# Side-chain swaps in a nanobody against an AlpA family regulator

A surface that mixes hydrophobic and charged side chains poses a chemical problem for a binder. Covering the oily groups releases water favorably, but any charge buried along with them needs a new partner. The site here, on an AlpA family transcriptional regulator from Alphaproteobacteria, offered such a mixture across its helices and loops.

Target sequence: MPNHPFPRTGYVRLSSILAPAGPIPVSKSTWWQGVKDGRFPKPHKLGPRTTVWKAEDIRSLFESEDAGDV

Starting nanobody: EVQLQASGGGLVQAGGSLRLSCAASGSTKGIQSMAWYRQSPGKERELVAKSGILGPKYADSVKGRFTISNDAAKNTVDLQMNSLKPEDTAVYYCNARVRNYRYSGSELEDVWGQGTQVTVSS

Backbone model:
């Protein structure tokens, strides 16, 4: 995993989510299909060209919260 | 709401194989990942195998012997269990993690299927 921290709060753009810059190892097309299918978090649109995600939602995809809890 | 139905359990001799299958139905849009857990008498329920965005993950005790696979088109997750040992005897539970949206974001909710008994005799 990259050693730099992903933000714990706030909003991020797709370029900060997907590998290699971000923690999620999928292509843009796979990402958008997952959003459509409900597998990935829904974005927030701040404007017609500005699409962001909550950092907490993205963290839920790659943090091992279920490894220790039932 | 999501409902999970597991099948494939049974009795098998050590060294044998079984394939568990779990089908999700209902509001299956939003399922982020599916997994298999197991629980032996006197022990806590433990993760066996998980499918997800980072690829499959396995408990150390089953690596190389079990393979998880999913079919998104059918909303199913299967667990191929090879080289079974008596220590694998347990009730196996299918799990799905479903994303639900709330005021300030989303949260993952666990949905559980009924257990299926796997018994490995020596």
């Amino acid at each position: 995993m990259p050693n730099h921290p992903f933000p714990r709060t706030g909003y991020v753009r797709l370029s900060s989510i997907l590998a290699p810059a971000g923690p999620i190892p999928v292509s843009k097309s796979t990402w958008w299909q997952g959003v459509k299918d409900g597998r990935f978090p829904k974005p927030h649109k701040l404007g017609p060209r500005t699409t962001v995600w909550k950092a907490e939602d993205i963290r839920s995809l790659f943090e091992s919260e279920d490894a220790g809890d039932v | 709401e999501v409902q999970l139905q597991a099948s494939g359990g049974g009795l098998v001799q050590a060294g044998g194989s079984l394939r568990l299958s779990c089908a999700a139905s209902g509001s299956t849009k939003g399922i982020q990942s599916m997994a298999w857990y197991r629980q032996s008498p006197g022990k806590e329920r433990e993760l066996v195998a998980k499918s997800g965005i980072l690829g499959p993950k396995y408990a150390d005790s089953v690596k190389g012997r079990f393979t998880i696979s999913n079919d998104a088109a059918k909303n199913t997750v299967d667990l191929q269990m090879n080289s079974l040992k008596p220590e694998d005897t347990a009730v196996y539970y299918c799990n799905a993690r479903v994303r639900n949206y709330r005021y300030s974001g989303s949260e993952l909710e666990d949905v559980w299927g009924q257990g299926t008994q796997v018994t490995v005799s020596s």

Every structure and every effect on binding below was a computer prediction, presumably reasonable but never measured. Numbering runs sequentially along each chain, without an antibody scheme. Swaps were always in the binder, and each mutant was made from and compared with the incumbent, the best design up to that point.

## Q to E at position 32

Q32, in the binder's first variable loop (CDR1), lay against the target's L61. The E32 form was predicted to grip the target less tightly. It could not be placed with confidence, though a charge beside a leucine would plausibly be costly to strip of water.

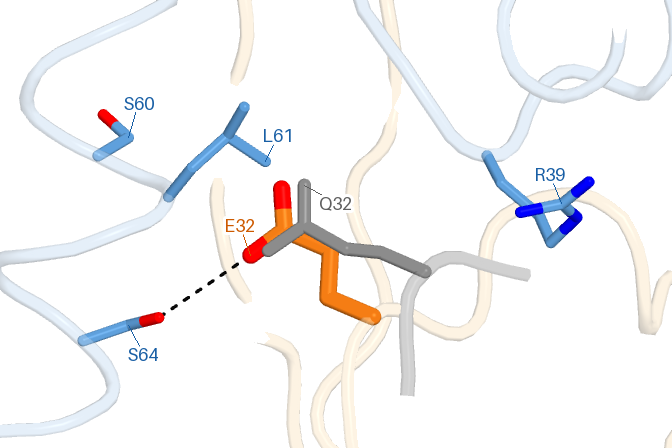
Q to E at position 32 near the target's R39, S60, L61 and S64, with the old side chain gray, the new one orange and target residues blue. These views use one predicted model apiece and draw its polar contacts as dashes; the discussion ignores those that don't recur across predictions.

## K to R at position 29 and S to G at position 106

K29, in CDR1, hydrogen-bonded to the backbone of the target's K36 and rested on D37. S106, in CDR3, bonded to the target's D57 through both backbone and side chain. In the calculation, this mutant underperformed the incumbent. No reliable pose emerged. Losing the serine hydroxyl may have hurt, but neither swap was tested alone.

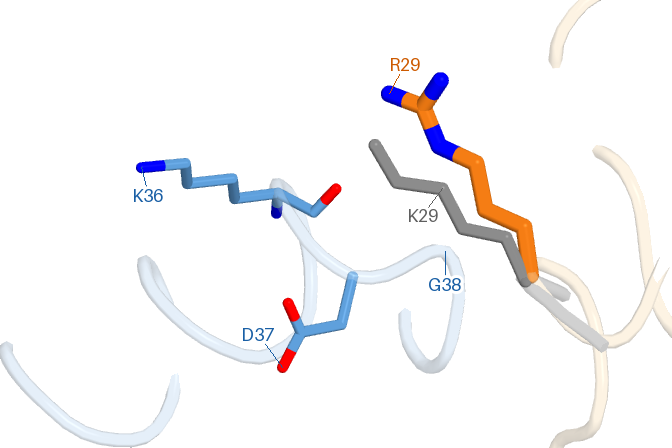
K to R at position 29, laid onto the earlier pose beside the target's K36, D37 and G38.

## D to T at position 110

D110, in CDR3, had no lasting contact with the target. The swap was predicted to be roughly neutral for binding and was not kept. The mutant's placement was uncertain, but indifference made sense for a residue outside the interface.

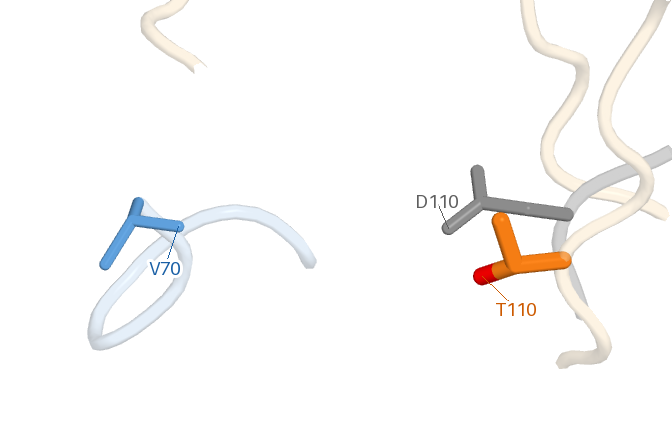
D to T at position 110, with the target's V70.

## G to D at position 30

G30, in CDR1, only grazed the target's D37 and G38. Grafting aspartate onto the incumbent loosened its modelled grip. The docking was unresolved, so crowding of the loop or repulsion from D37 remained guesses.

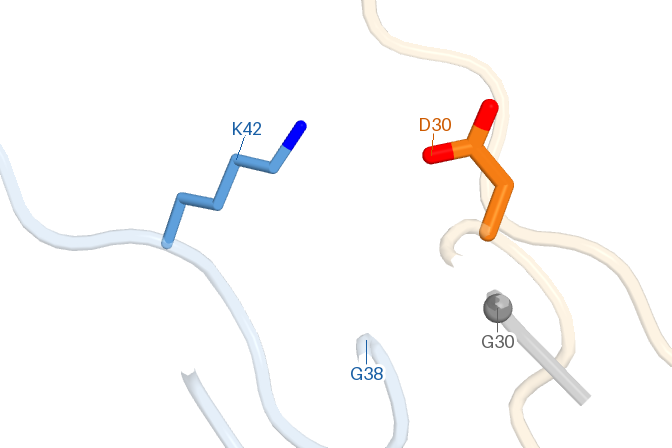
G to D at position 30, with the target's G38 and K42.

## R to S at position 99

R99, in CDR3, leaned on the target's P41 and hydrogen-bonded to S60. Carrying serine, the mutant was expected to be a weaker binder than the incumbent. Its pose was uncertain, but serine was probably too short to replace either contact.

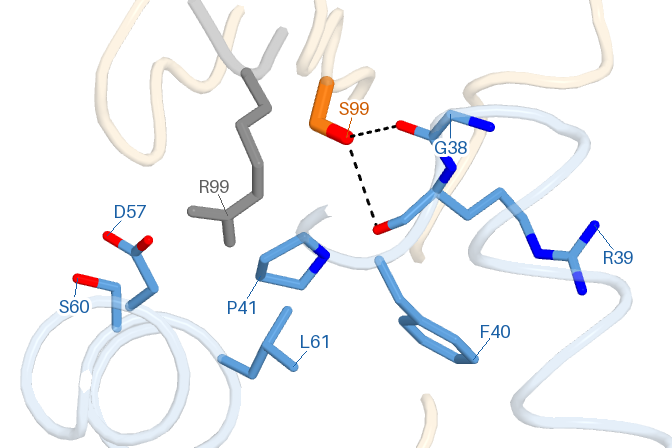
R to S at position 99, facing the target's G38 to P41, D57, S60 and L61.

## K to F at position 29, Y to W at position 101 and S to E at position 104

The binder's K29 met the target's K36 and D37. In CDR3, Y101 lay along the target's K42 and bonded to its backbone, while the backbone of S104 bonded to the target's K54. This form was predicted to grip more tightly and became the incumbent.

The pose shifted. W101 spread over the target's G38, R39, F40, P41 and D57, with a backbone-to-backbone hydrogen bond to G38. F29 rested on D37, and E104 had no stable partner. The binder's R102 picked up the target's K36, D37 and K42, while I53 lost V26 and L61, and R99 lost P41. Tryptophan's broad ring was an appealing explanation, but the swaps could not be credited separately.

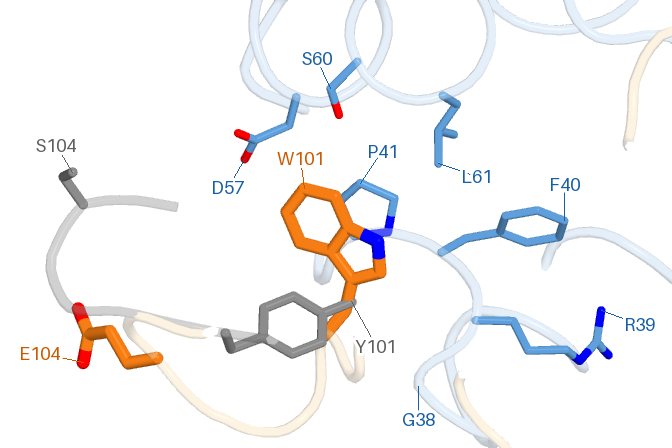
Y to W at position 101 and S to E at position 104, with the old binder laid onto the new pose by the target's G38 to P41, D57, S60 and L61.

## L to F at position 54

L54, in CDR2, nestled against the target's F62 and E65. The mutant was computed to perform about like the incumbent, so leucine stayed. F54 also reached P25, and the binder's Q32 gained a bond to the backbone of the target's R39. However, I53 lost the target's I24, perhaps cancelling those gains.

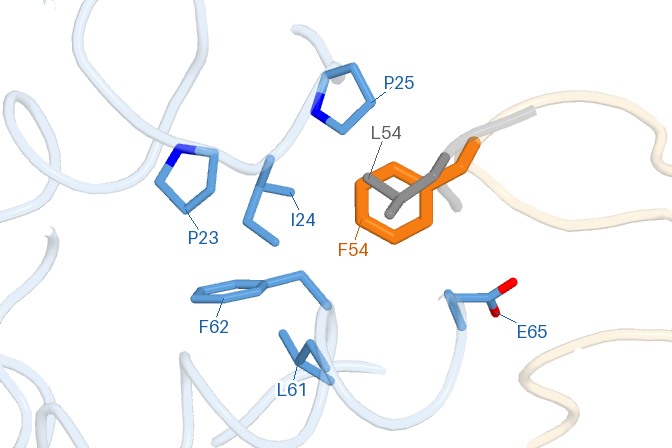
L to F at position 54, beside the target's P23 to P25, L61, F62 and E65.

## L to S at position 54

Here the same leucine, against the target's F62 and E65, gave way to a small polar residue. Serine was predicted to hinder binding severely. No dependable pose was found. Since phenylalanine had been tolerated, this patch probably needed hydrophobic bulk.

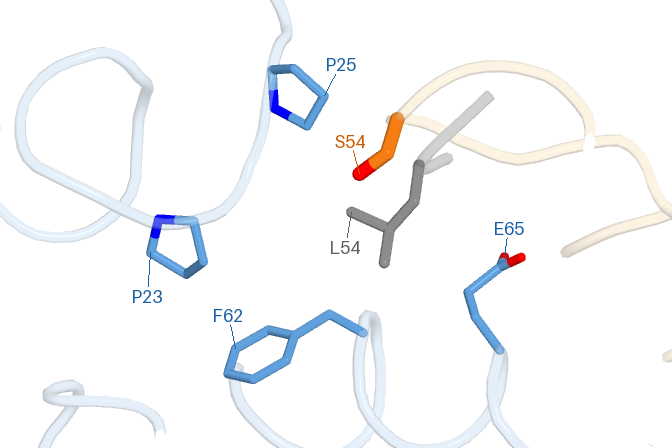
L to S at position 54, laid onto the earlier pose near the target's P23, P25, F62 and E65.

## G to S at position 52 and L to I at position 108

G52, in CDR2, brushed the target's E65, and L108, in CDR3, brushed S64. Grafting both swaps onto the incumbent weakened its predicted hold. The mutant had no trustworthy placement, and such faint contacts did not explain the loss.

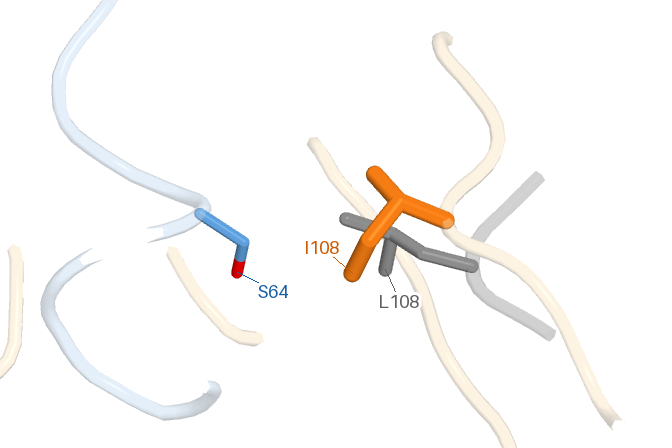
L to I at position 108, beside the target's S64.

## R to F at position 97

R97, at the base of CDR3, made only glancing contact with the target's S64. Carrying phenylalanine, the mutant was expected to be a far weaker binder. Its pose was unresolved, and that one marginal contact could not account for so large a drop.

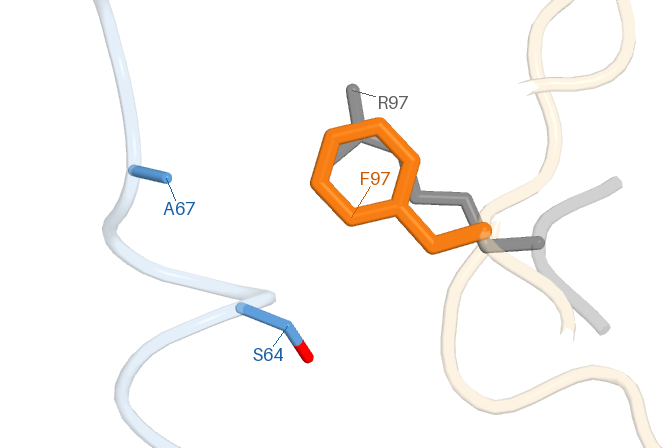
R to F at position 97, with the target's S64 and A67.

## K to R at position 50 and N to D at position 100

K50, in CDR2, skimmed the target's S64 and E65, and N100, in CDR3, skimmed G38. This form was modelled as gripping more tightly and took over as the incumbent.

R50 formed a salt bridge with the target's D69, while D100 still hardly met G38. The binder's framework residue L47 settled on D69, and G30 gained a backbone-to-backbone bond with the target's D37, although R102 let go of K36 and D37. Arginine's long reach may have suited the target's acidic tail, but its share of the gain was not isolated.

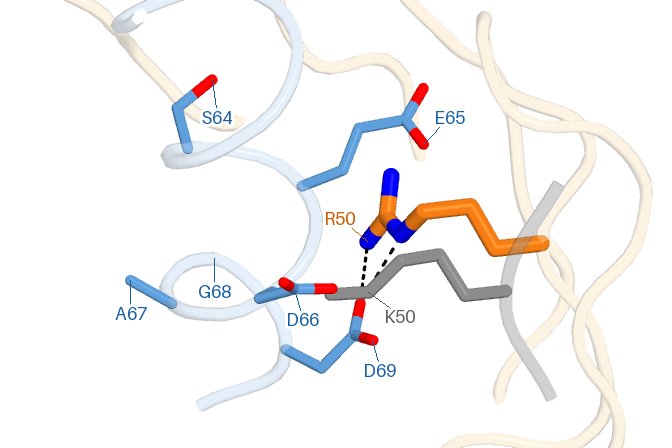
K to R at position 50, alongside the target's S64 to D69.

## L to F at position 54

In the current incumbent, L54 touched the target's P25 and F62, and its backbone bonded to E65. The mutant was computed to outperform the incumbent and replaced it. F54 covered P25, F62 and E65, while backbone bonds to E65 from positions 53 and 54 disappeared. The larger ring presumably fitted the proline and phenylalanine well. This swap had been neutral earlier, so its value evidently depended on the surrounding design.

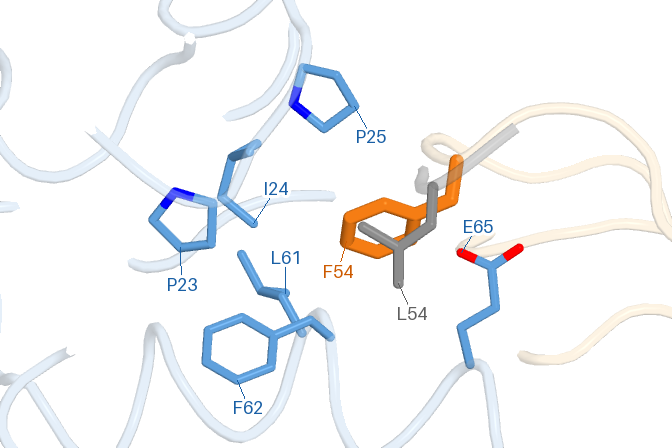
L to F at position 54, among the target's P23 to P25, L61, F62 and E65.

## I to W at position 31

I31, in CDR1, lay just within reach of the target's R39. Tryptophan was predicted to hinder binding. W31 engaged R39 no better, and the binder's I53 regained its backbone bond to the target's E65. These contacts did not explain the decline.

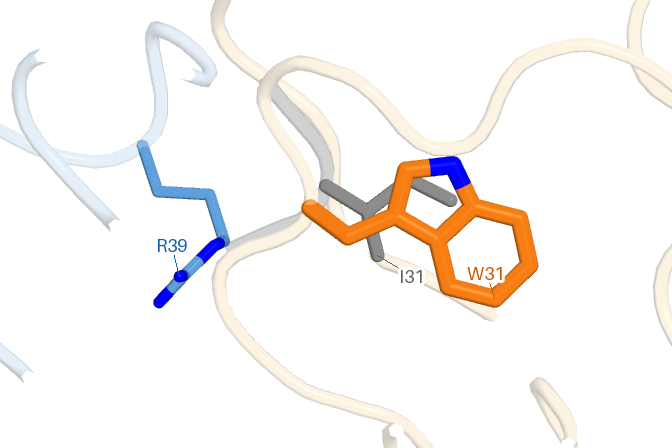
I to W at position 31, next to the target's R39.

## R to Y at position 97

By now the binder's R97 bonded to the backbone of the target's A67, lay on G68 and formed a salt bridge with D69. Grafting in tyrosine left the predicted grip about unchanged, and arginine stayed. Y97 held no persistent contact, so those interactions seemed dispensable. Phenylalanine had fared much worse, but in a different incumbent, so the contrast could not be pinned on tyrosine's hydroxyl.

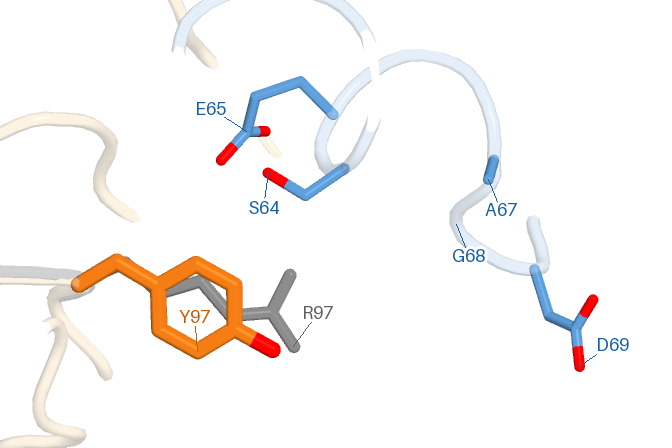
R to Y at position 97, near the target's S64, E65 and A67 to D69.

## G to K at position 30

The binder's G30 now shared a backbone hydrogen bond with the target's D37. Carrying lysine, the mutant was expected to bind more weakly. That bond vanished and neighboring F29 slipped off D37, although R99 bonded to the target's S60. With both charges having failed here, the loop probably relied on glycine's small size or backbone freedom.

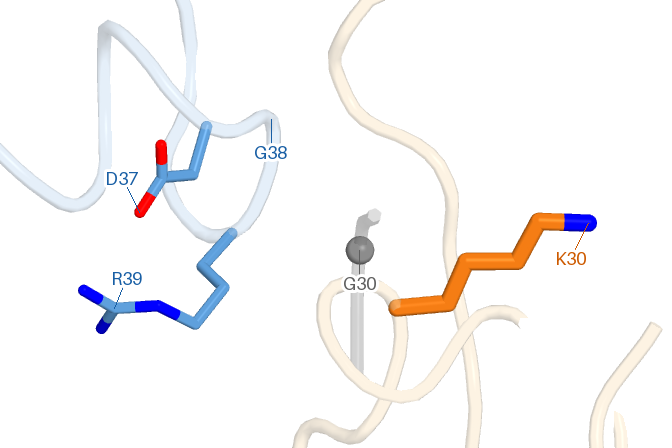
G to K at position 30, with the target's D37, G38 and R39.

## I to L at position 53

I53, in CDR2, sat against the target's I24 and F40. The L53 form was predicted to grip more tightly and was kept. Leucine retained both contacts and added P25. It branches farther from the backbone than isoleucine, which may have fitted this hydrophobic patch better.

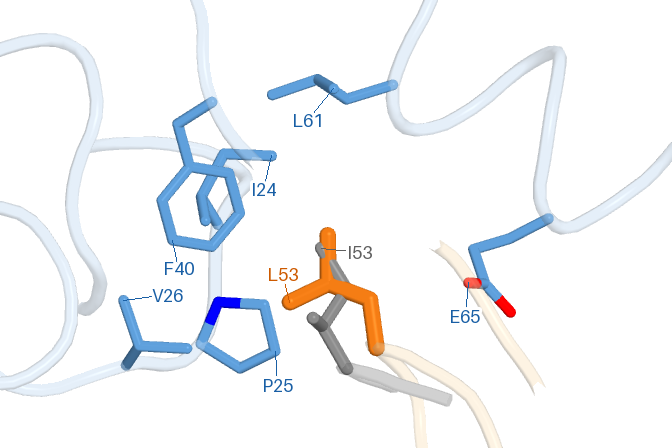
I to L at position 53, among the target's I24 to V26, F40, L61 and E65.

## The resulting design

That mutant was the best overall, carrying F29, R50, L53, F54, D100, W101 and E104. It was predicted to bind far better than the starting nanobody, with moderate confidence in the modelled interface.

Final sequence: EVQLQASGGGLVQAGGSLRLSCAASGSTFGIQSMAWYRQSPGKERELVARSGLFGPKYADSVKGRFTISNDAAKNTVDLQMNSLKPEDTAVYYCNARVRDWRYEGSELEDVWGQGTQVTVSS

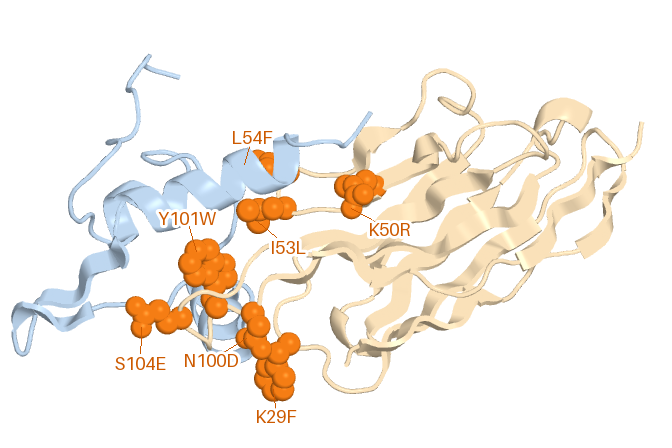
The whole final complex, with the target pale blue, the binder pale orange and side chains that differ from the start as orange spheres.

## What this target wants from a binder

The predictions favored hydrophobic side chains in CDR2: leucine at 53 against the target's I24, P25 and F40, and phenylalanine at 54 against P25, F62 and E65. In CDR3, tryptophan at 101 covered the target's G38 to P41, D57 and L61, though it was never tested alone. Arginine at 99 bonded to S60, and arginine at 102 met G38 and K42. In CDR1, phenylalanine at 29 and glycine at 30 lay against the target's D37, and glutamine at 32 bonded to the R39 backbone.

Positive charge appeared to suit the acidic tail. In the final model the binder's K57 paired with the target's D66 and D69, and L47 rested on D69 and V70, although the salt bridges from R50 and R97 had not persisted.

The predictions disfavored either charge at 30, tryptophan at 31, glutamate at 32 and serine at 99. Most strongly, in the designs where they were tried, they argued against serine at 54 and phenylalanine at 97.